The starting design was a 64-residue minibinder that lay along an exposed strand of its target, a thioesterase domain-containing protein from an unclassified Acidobacteriota bacterium.

Target sequence: MPIGEHFTQKRVEFHETDRVGMAHFSNYFRYMDTAVAEFFRALQLPGPLTRYWGGNEDDEMDWPYVNVSCDFKKPAQFDDLLQIHVWVRRIGNKSLTLGISFKKETEELAAGQMTIVCSIGTRGQPKTIEIPPQIRQAITVPSWYQQKQNSGQG

Starting binder sequence: SSFSFTVNFGGEAINLDADDLVRLFEAWAEVMRDGRATVRIKGKRYEAVPDPDRPNAIVVRRIS

The two are predicted to dock like this:
């Protein structure tokens, strides 16, 4: 069954907050990175781990960014339990656009989007390729999001 | 209050970790304040400027 989304949780820890108990907006980037890694792990794909050491000499798959955006509405607070939702917004020939939502209960604190491209090769010389058929068949745009786009609602 | 942060990489795909995203956020803030910034990602230098077509967005291009 194709995978179009992933749900995870993150408890905001004291060391991630300032003196008044608020997490800096920059912490959302760490939360994003972790959530995207979990999504790729659920697909059994090589994911953001190769971004930390450049991979090895093999033709390892990677997903470099061409665009990232975030809408920061409200900072998280110490001990908040963030509900983090990653989903596929669009599947291109070589690219994947993901959405990310950060909620406390039902309140959205932040949302993000990134467009990443399928590549092979490591050591700073990646080559962009079309998403292989086996991977394309394993991913989907979730129906709730497809219907939202078809109805013209954002 | 809320704000938006957008980065486009001008035709280059870049491997980013969370620390790189923080650096880009700081560069974005500098561009909003000063009209431009430079940022180093994976040992390479990039120039960040406002995106003329999108408010609160920057375009980031490699310069070395």
């Amino acid at each position: 069954m194709p995978i179009g989304e992933h749900f995870t949780q993150k408890r905001v820890e004291f060391h991630e907050t300032d003196r008044v108990g608020m997490a800096h907006f920059s912490n959302y980037f760490r939360y994003m990175d972790t959530a995207v890694a979990e999504f790729f792990r659920a697909l059994q794909l090589p994911g953001p781990l190769t971004r930390y050491w450049g991979g090895n000499e093999d033709d390892e798959m990677d997903w470099p960014y061409v665009n990232v955006s975030c809408d920061f509405k409200k900072p998280a607070q110490f001990d908040d339990l963030l509900q983090i939702h990653v989903w596929v917004r669009r599947i291109g020939n070589k690219s994947l656009t993901l959405g990310i939502s950060f909620k406390k209960e039902t309140e959205e604190l932040a949302a993000g989007q990134m467009t990443i491209v399928c590549s092979i090769g490591t050591r700073g010389q990646p080559k962009t390729i079309e998403i292989p058929p086996q991977i394309r068949q394993a991913i989907t745009v979730p129906s709730w999001y497809q219907q939202k786009q078809n109805s013209g609602q954002g | 209050s809320s704000f938006s942060f957008t980065v486009n990489f001008g035709g280059e795909a870049i491997n980013l970790d969370a620390d790189d995203l923080v650096r880009l956020f700081e560069a974005w803030a500098e561009v909003m304040r000063d009209g431009r910034a430079t940022v180093r990602i994976k040992g390479k230098r990039y120039e960040a400027v406002p995106d003329p077509d999108r408010p609160n967005a920057i375009v980031v291009r490699r310069i070395s």

The binder's first strand paired with the target's, with F3, F5, V7 and F9 making backbone hydrogen bonds to target F72, C70, V68 and V66, respectively. A binder loop then crossed target P64 and Y65, and the binder's first helix rested against the target helix bearing S26, F29, R30 and D33. All structures and binding outcomes here were computed, and none was measured.

## Design 1: F3E

With F3E, early in the binder's first strand, predicted affinity fell. Glutamate kept the backbone bond to target F72 and still touched target F25 and F72, but binder V7 and A18 lost contacts. A charged group was probably a poor partner for these aromatic rings. The starting design remained the current lead.

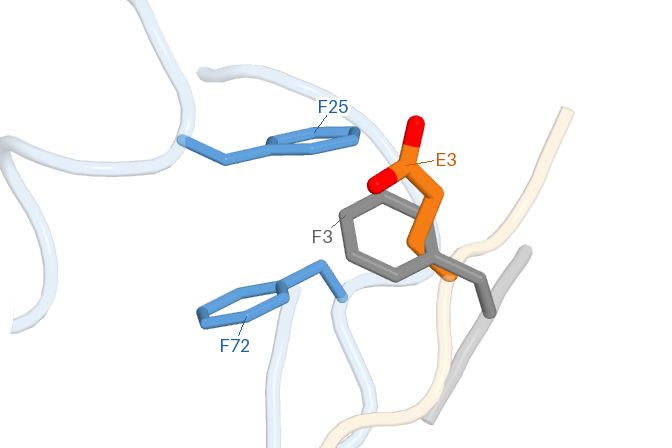
F3E beside target F25 and F72, with the old side chain gray, the new one orange and target residues blue. Dashes in these pictures mark polar contacts in a single prediction; a bond that most other predictions lack is treated as absent in the text.

## Design 2: V7A

V7A, midway along that strand, came out ahead in the prediction and became the current lead. Alanine kept the backbone pairing with target V68, giving up valine's packing there and a hydrogen bond to target N67. Binder F5 now reached V68, suggesting that the smaller side chain let its neighbor settle in.

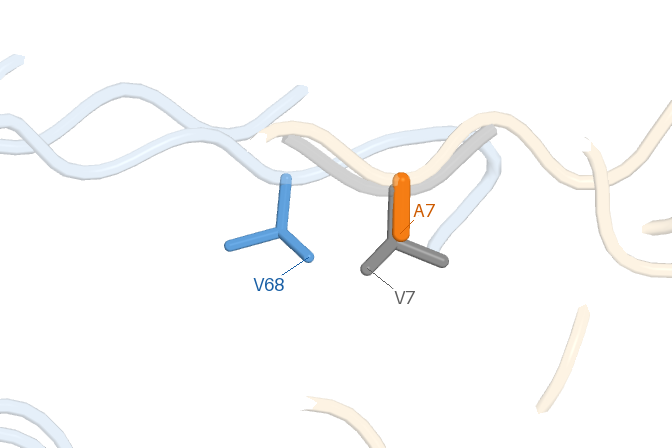
V7A next to target V68.

## Design 3: F5Q

The strand edit F5Q sharply reduced predicted binding and was dropped. Phenylalanine had nestled against target F29 and V68. Glutamine retained F29 and the backbone bond to target C70, and touched target F72, but both it and binder L21 lost V68. A polar amide likely could not replace the ring in this hydrophobic cluster.

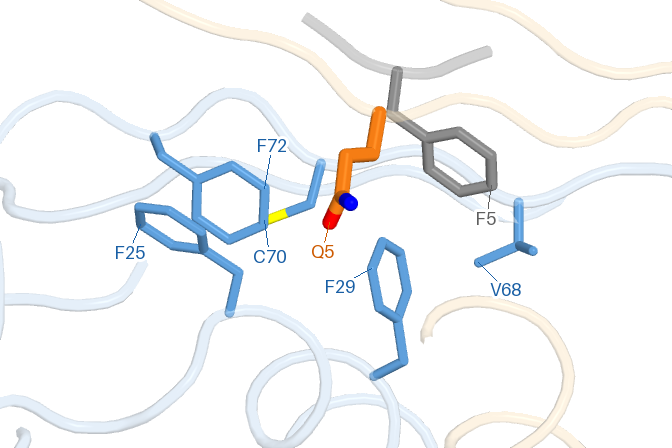
F5Q among target F25, F29, V68, C70 and F72.

## Design 4: A7G and D17K

Combining A7G in the strand with D17K in the loop put the design far behind the current lead in the prediction. Glycine lost the backbone bond to target V68, lysine lost aspartate's contact with target L49, and other strand contacts disappeared. Glycine's flexibility may have loosened the pairing, though neither edit was tested alone.

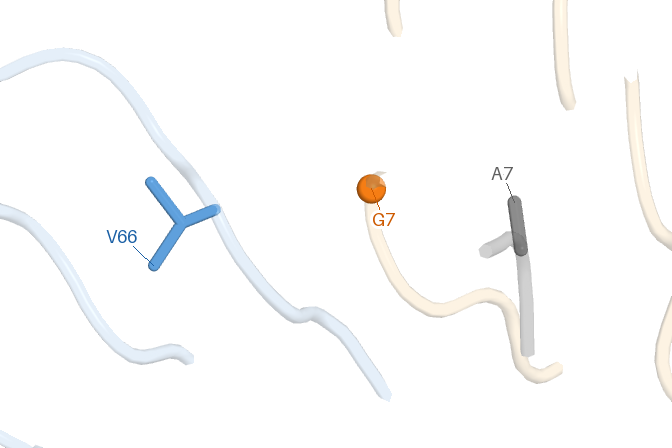
A7G near target V66, with the old binder laid onto the new pose.

## Design 5: R54D

R54D left predicted binding essentially unchanged and was not kept. Neither side chain at this distant binder loop position made lasting contact with the target, which may explain why reversing the charge mattered so little.

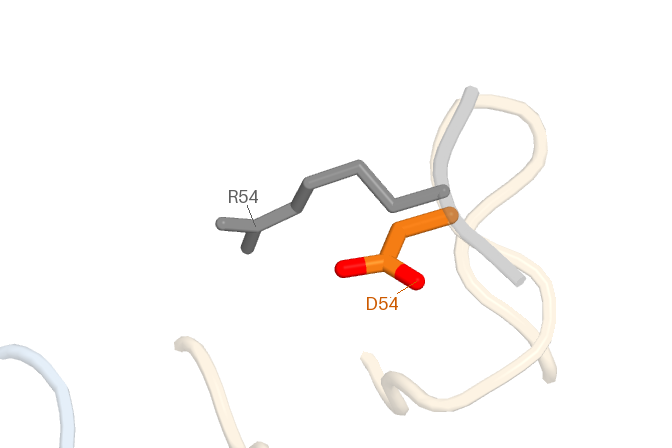
R54D, with no target residue close enough to draw.

## Design 6: L21N

Predicted affinity fell steeply with L21N in the binder's first helix, so the current lead stood. Leucine had bridged target F29 and V68, whereas the variant could not be placed reliably on the target. Asparagine, shorter and polar, presumably disrupted the hydrophobic center of the interface.

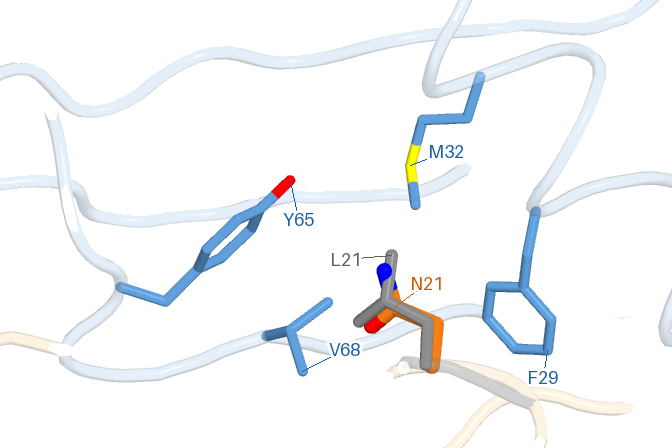
L21N near target F29, M32, Y65 and V68, with the variant laid onto the earlier design's pose.

## Design 7: V22I

V22I, one residue further along the helix, improved predicted binding and was carried forward. In the current lead, valine had touched only target S26, while isoleucine also reached F29 and R30. Its extra carbon apparently filled space between the two helices.

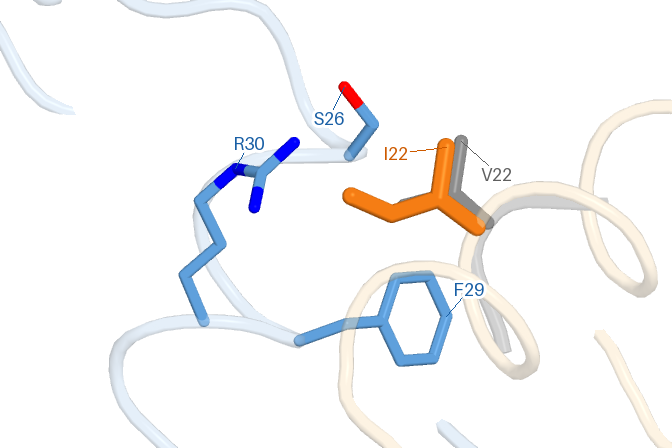
V22I against target S26, F29 and R30.

## Design 8: A13M

The loop edit A13M came out behind in the prediction and was discarded. Methionine kept alanine's contact with target P64 and extended to P126 and T128. These added contacts did not explain the decline, although holding a long, flexible side chain in place can carry a cost.

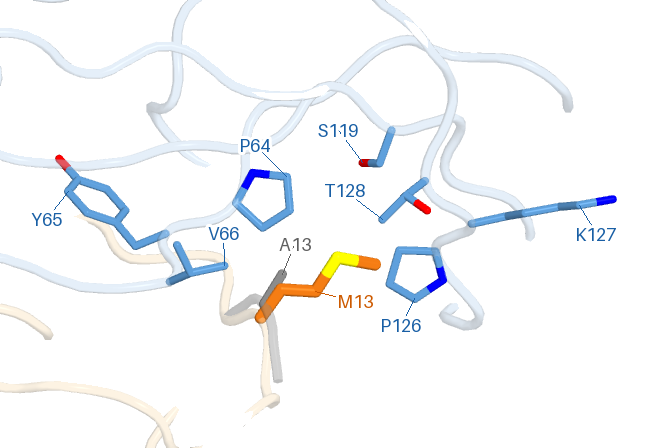
A13M near target P64, P126 and T128.

## Design 9: T6I and D19E

Predicted affinity rose when T6I in the strand was paired with D19E in the helix, and both entered the current lead. Isoleucine leaned on target S69 as threonine had, and glutamate preserved the salt bridge to target R30. Binder F5 gained contact with S69, and binder D17 with target Y52. Better hydrophobic cover or a longer reach to R30 might have helped, but the edits' contributions could not be separated.

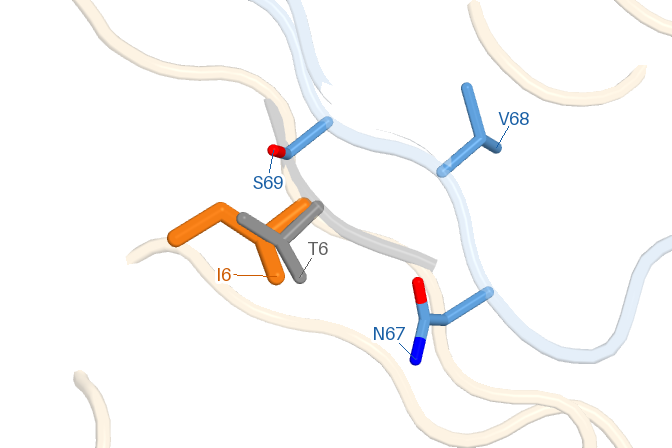
T6I beside target N67, V68 and S69.

## Design 10: F3M and I6M

Together, the strand edits F3M and I6M made little difference to predicted binding, and neither was adopted. M3 still met target F25 and F72, and M6 still met target S69. Given the earlier glutamate result, position 3 seemed to need hydrophobic character more than a ring, although the paired edits could have offset each other.

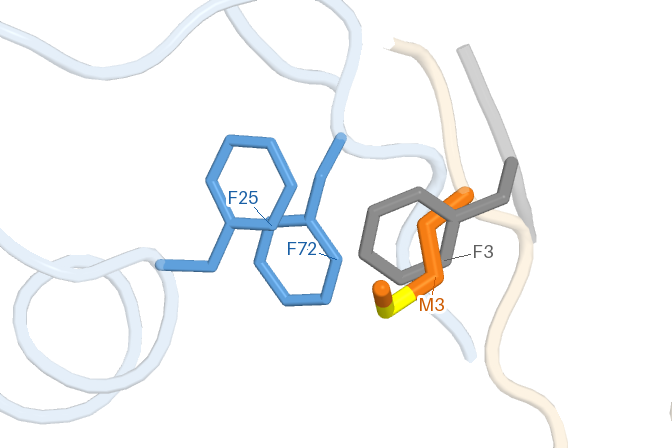
F3M beside target F25 and F72.

## Design 11: A13R

With A13R in the loop, predicted binding was reduced, and alanine stayed. Arginine added target V66 and V117 to the existing P64 contact, placing a charged side chain beside nonpolar ones. Since uncharged methionine had also fallen behind, size was the likelier shared problem.

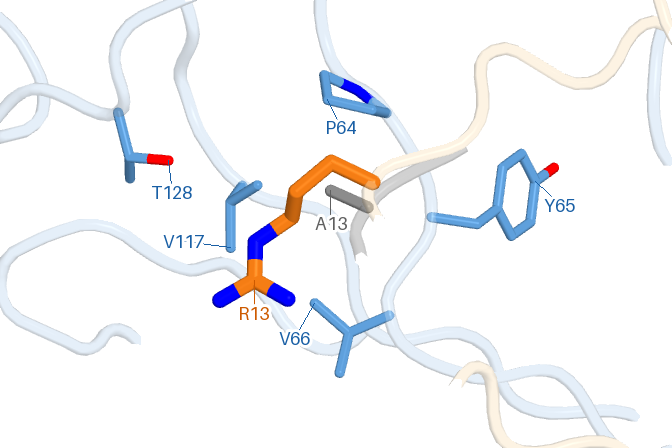
A13R near target P64, V66 and V117.

## Design 12: D17S

D17S, at the end of the same loop, came out about level in the prediction and was not retained. Serine lost aspartate's contact with target Y52, and binder N15 lost a hydrogen bond to target D62. Both interactions were apparently dispensable.

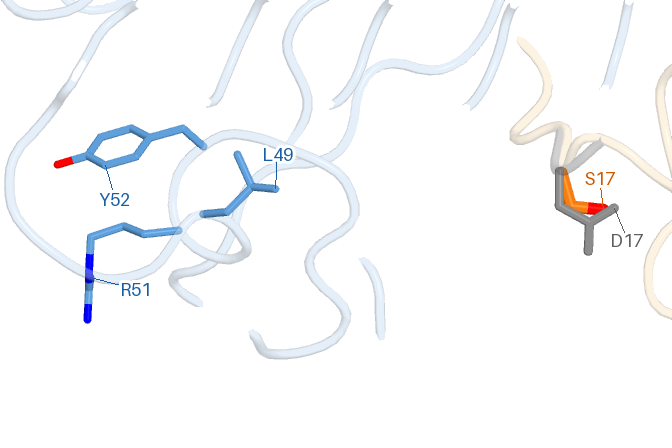
D17S near target L49, R51 and Y52.

## Design 13: F9Y

F9Y, at the far end of the pairing strand, caused a large fall in predicted affinity and was rejected. Phenylalanine had touched target Y65, V66 and N67, but tyrosine kept only V66 and lost its backbone bond there. The strand slipped out of register, with binder S1 now pairing with target F72 and binder F3 with target C70. The original pose may have had no room for the added hydroxyl.

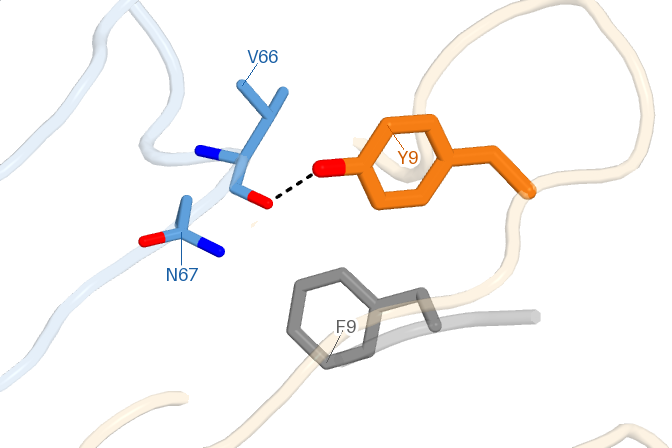
F9Y near target V66 and N67, with the old binder laid onto the new pose.

## Design 14: I14V

The loop edit I14V came out ahead in the prediction and joined the current lead. Valine made the same backbone bond to target Y65 as isoleucine, while binder F9 and D17 shed some contacts. Nothing in these changes accounted for the gain.

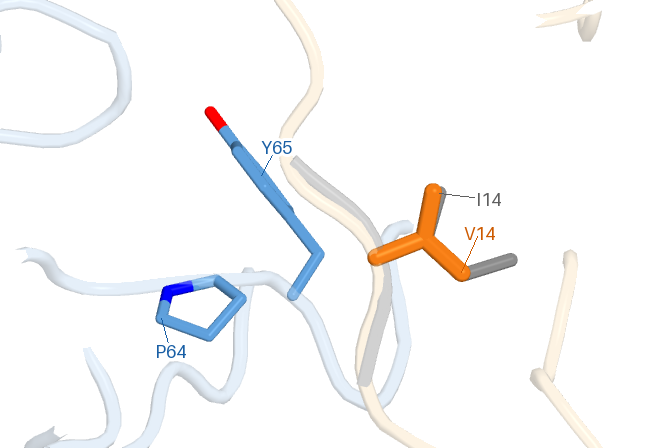
I14V beside target P64 and Y65.

## Design 15: I22E

Predicted affinity dropped with I22E in the helix, so isoleucine was retained. Glutamate still touched target S26 and F29 but lost R30 despite their opposite charges, and binder E19 lost its salt bridge to that arginine. As with V22I, the result suggested that this site favored nonpolar bulk.

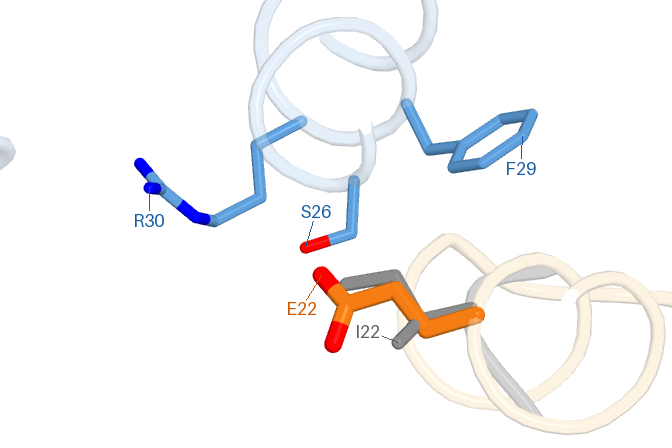
I22E against target S26, F29 and R30.

## Design 16: S1A

S1A, at the binder's amino terminus, left predicted binding about the same and was not kept. Serine had only grazed target F72 and K73, and alanine grazed K73, so there was probably little to gain or lose.

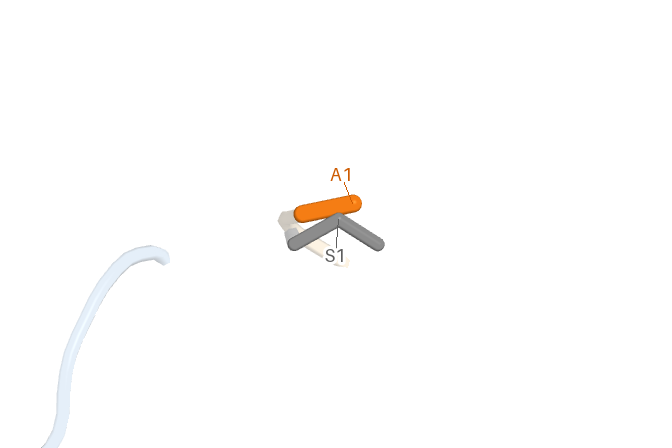
S1A, with no target residue close enough to draw.

## Design 17: L24V

With L24V in the helix, predicted affinity held roughly steady, and the current lead stayed as it was. Leucine had merely brushed target V68, and the shorter valine made no consistent contact, suggesting a peripheral role.

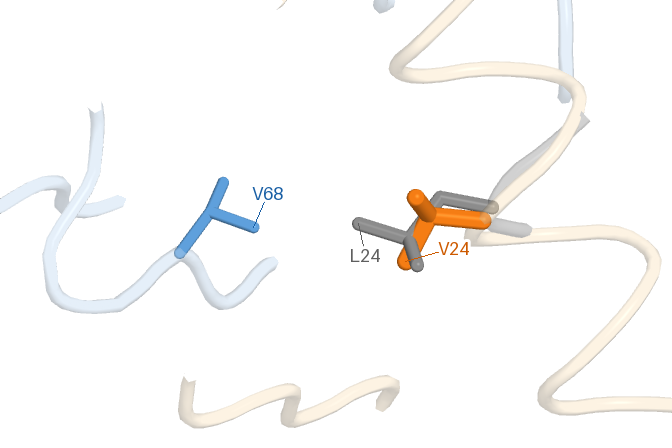
L24V near target V68.

## The resulting design

Design 14 was the best overall, carrying T6I, V7A, I14V, D19E and V22I. It came out far ahead of the start in the prediction, with a confidently modelled interface.

Final binder sequence: SSFSFIANFGGEAVNLDAEDLIRLFEAWAEVMRDGRATVRIKGKRYEAVPDPDRPNAIVVRRIS

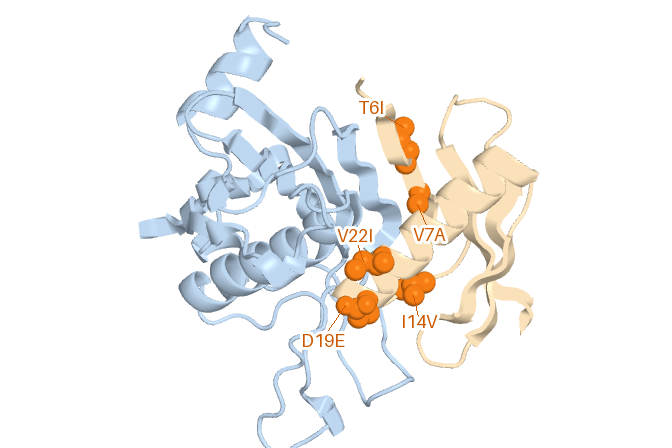
The final complex, with the target pale blue, the binder pale orange and side chains that differ from the start as orange spheres.

For this target, the predictions favored a binder strand paired in register with target V66 through F72, backed by a hydrophobic helix face. Binder F5 and L21 anchored the interface at target F29 and V68, and phenylalanine at position 9 appeared to hold the register. Position 3 suited a hydrophobic side chain against target F25 and F72. Alanine was preferred at positions 7 and 13, valine at 14 and isoleucine at 22. Isoleucine at 6 and glutamate at 19, which paired with target R30, were supported only as a combination.

The predictions argued against polar or charged side chains at binder positions 3, 5, 21 and 22, tyrosine at 9 and long side chains at 13, even when these added contacts. Glycine at 7 with lysine at 17 was also disfavored, whereas the single edits at peripheral positions 1, 17, 24 and 54 made little difference.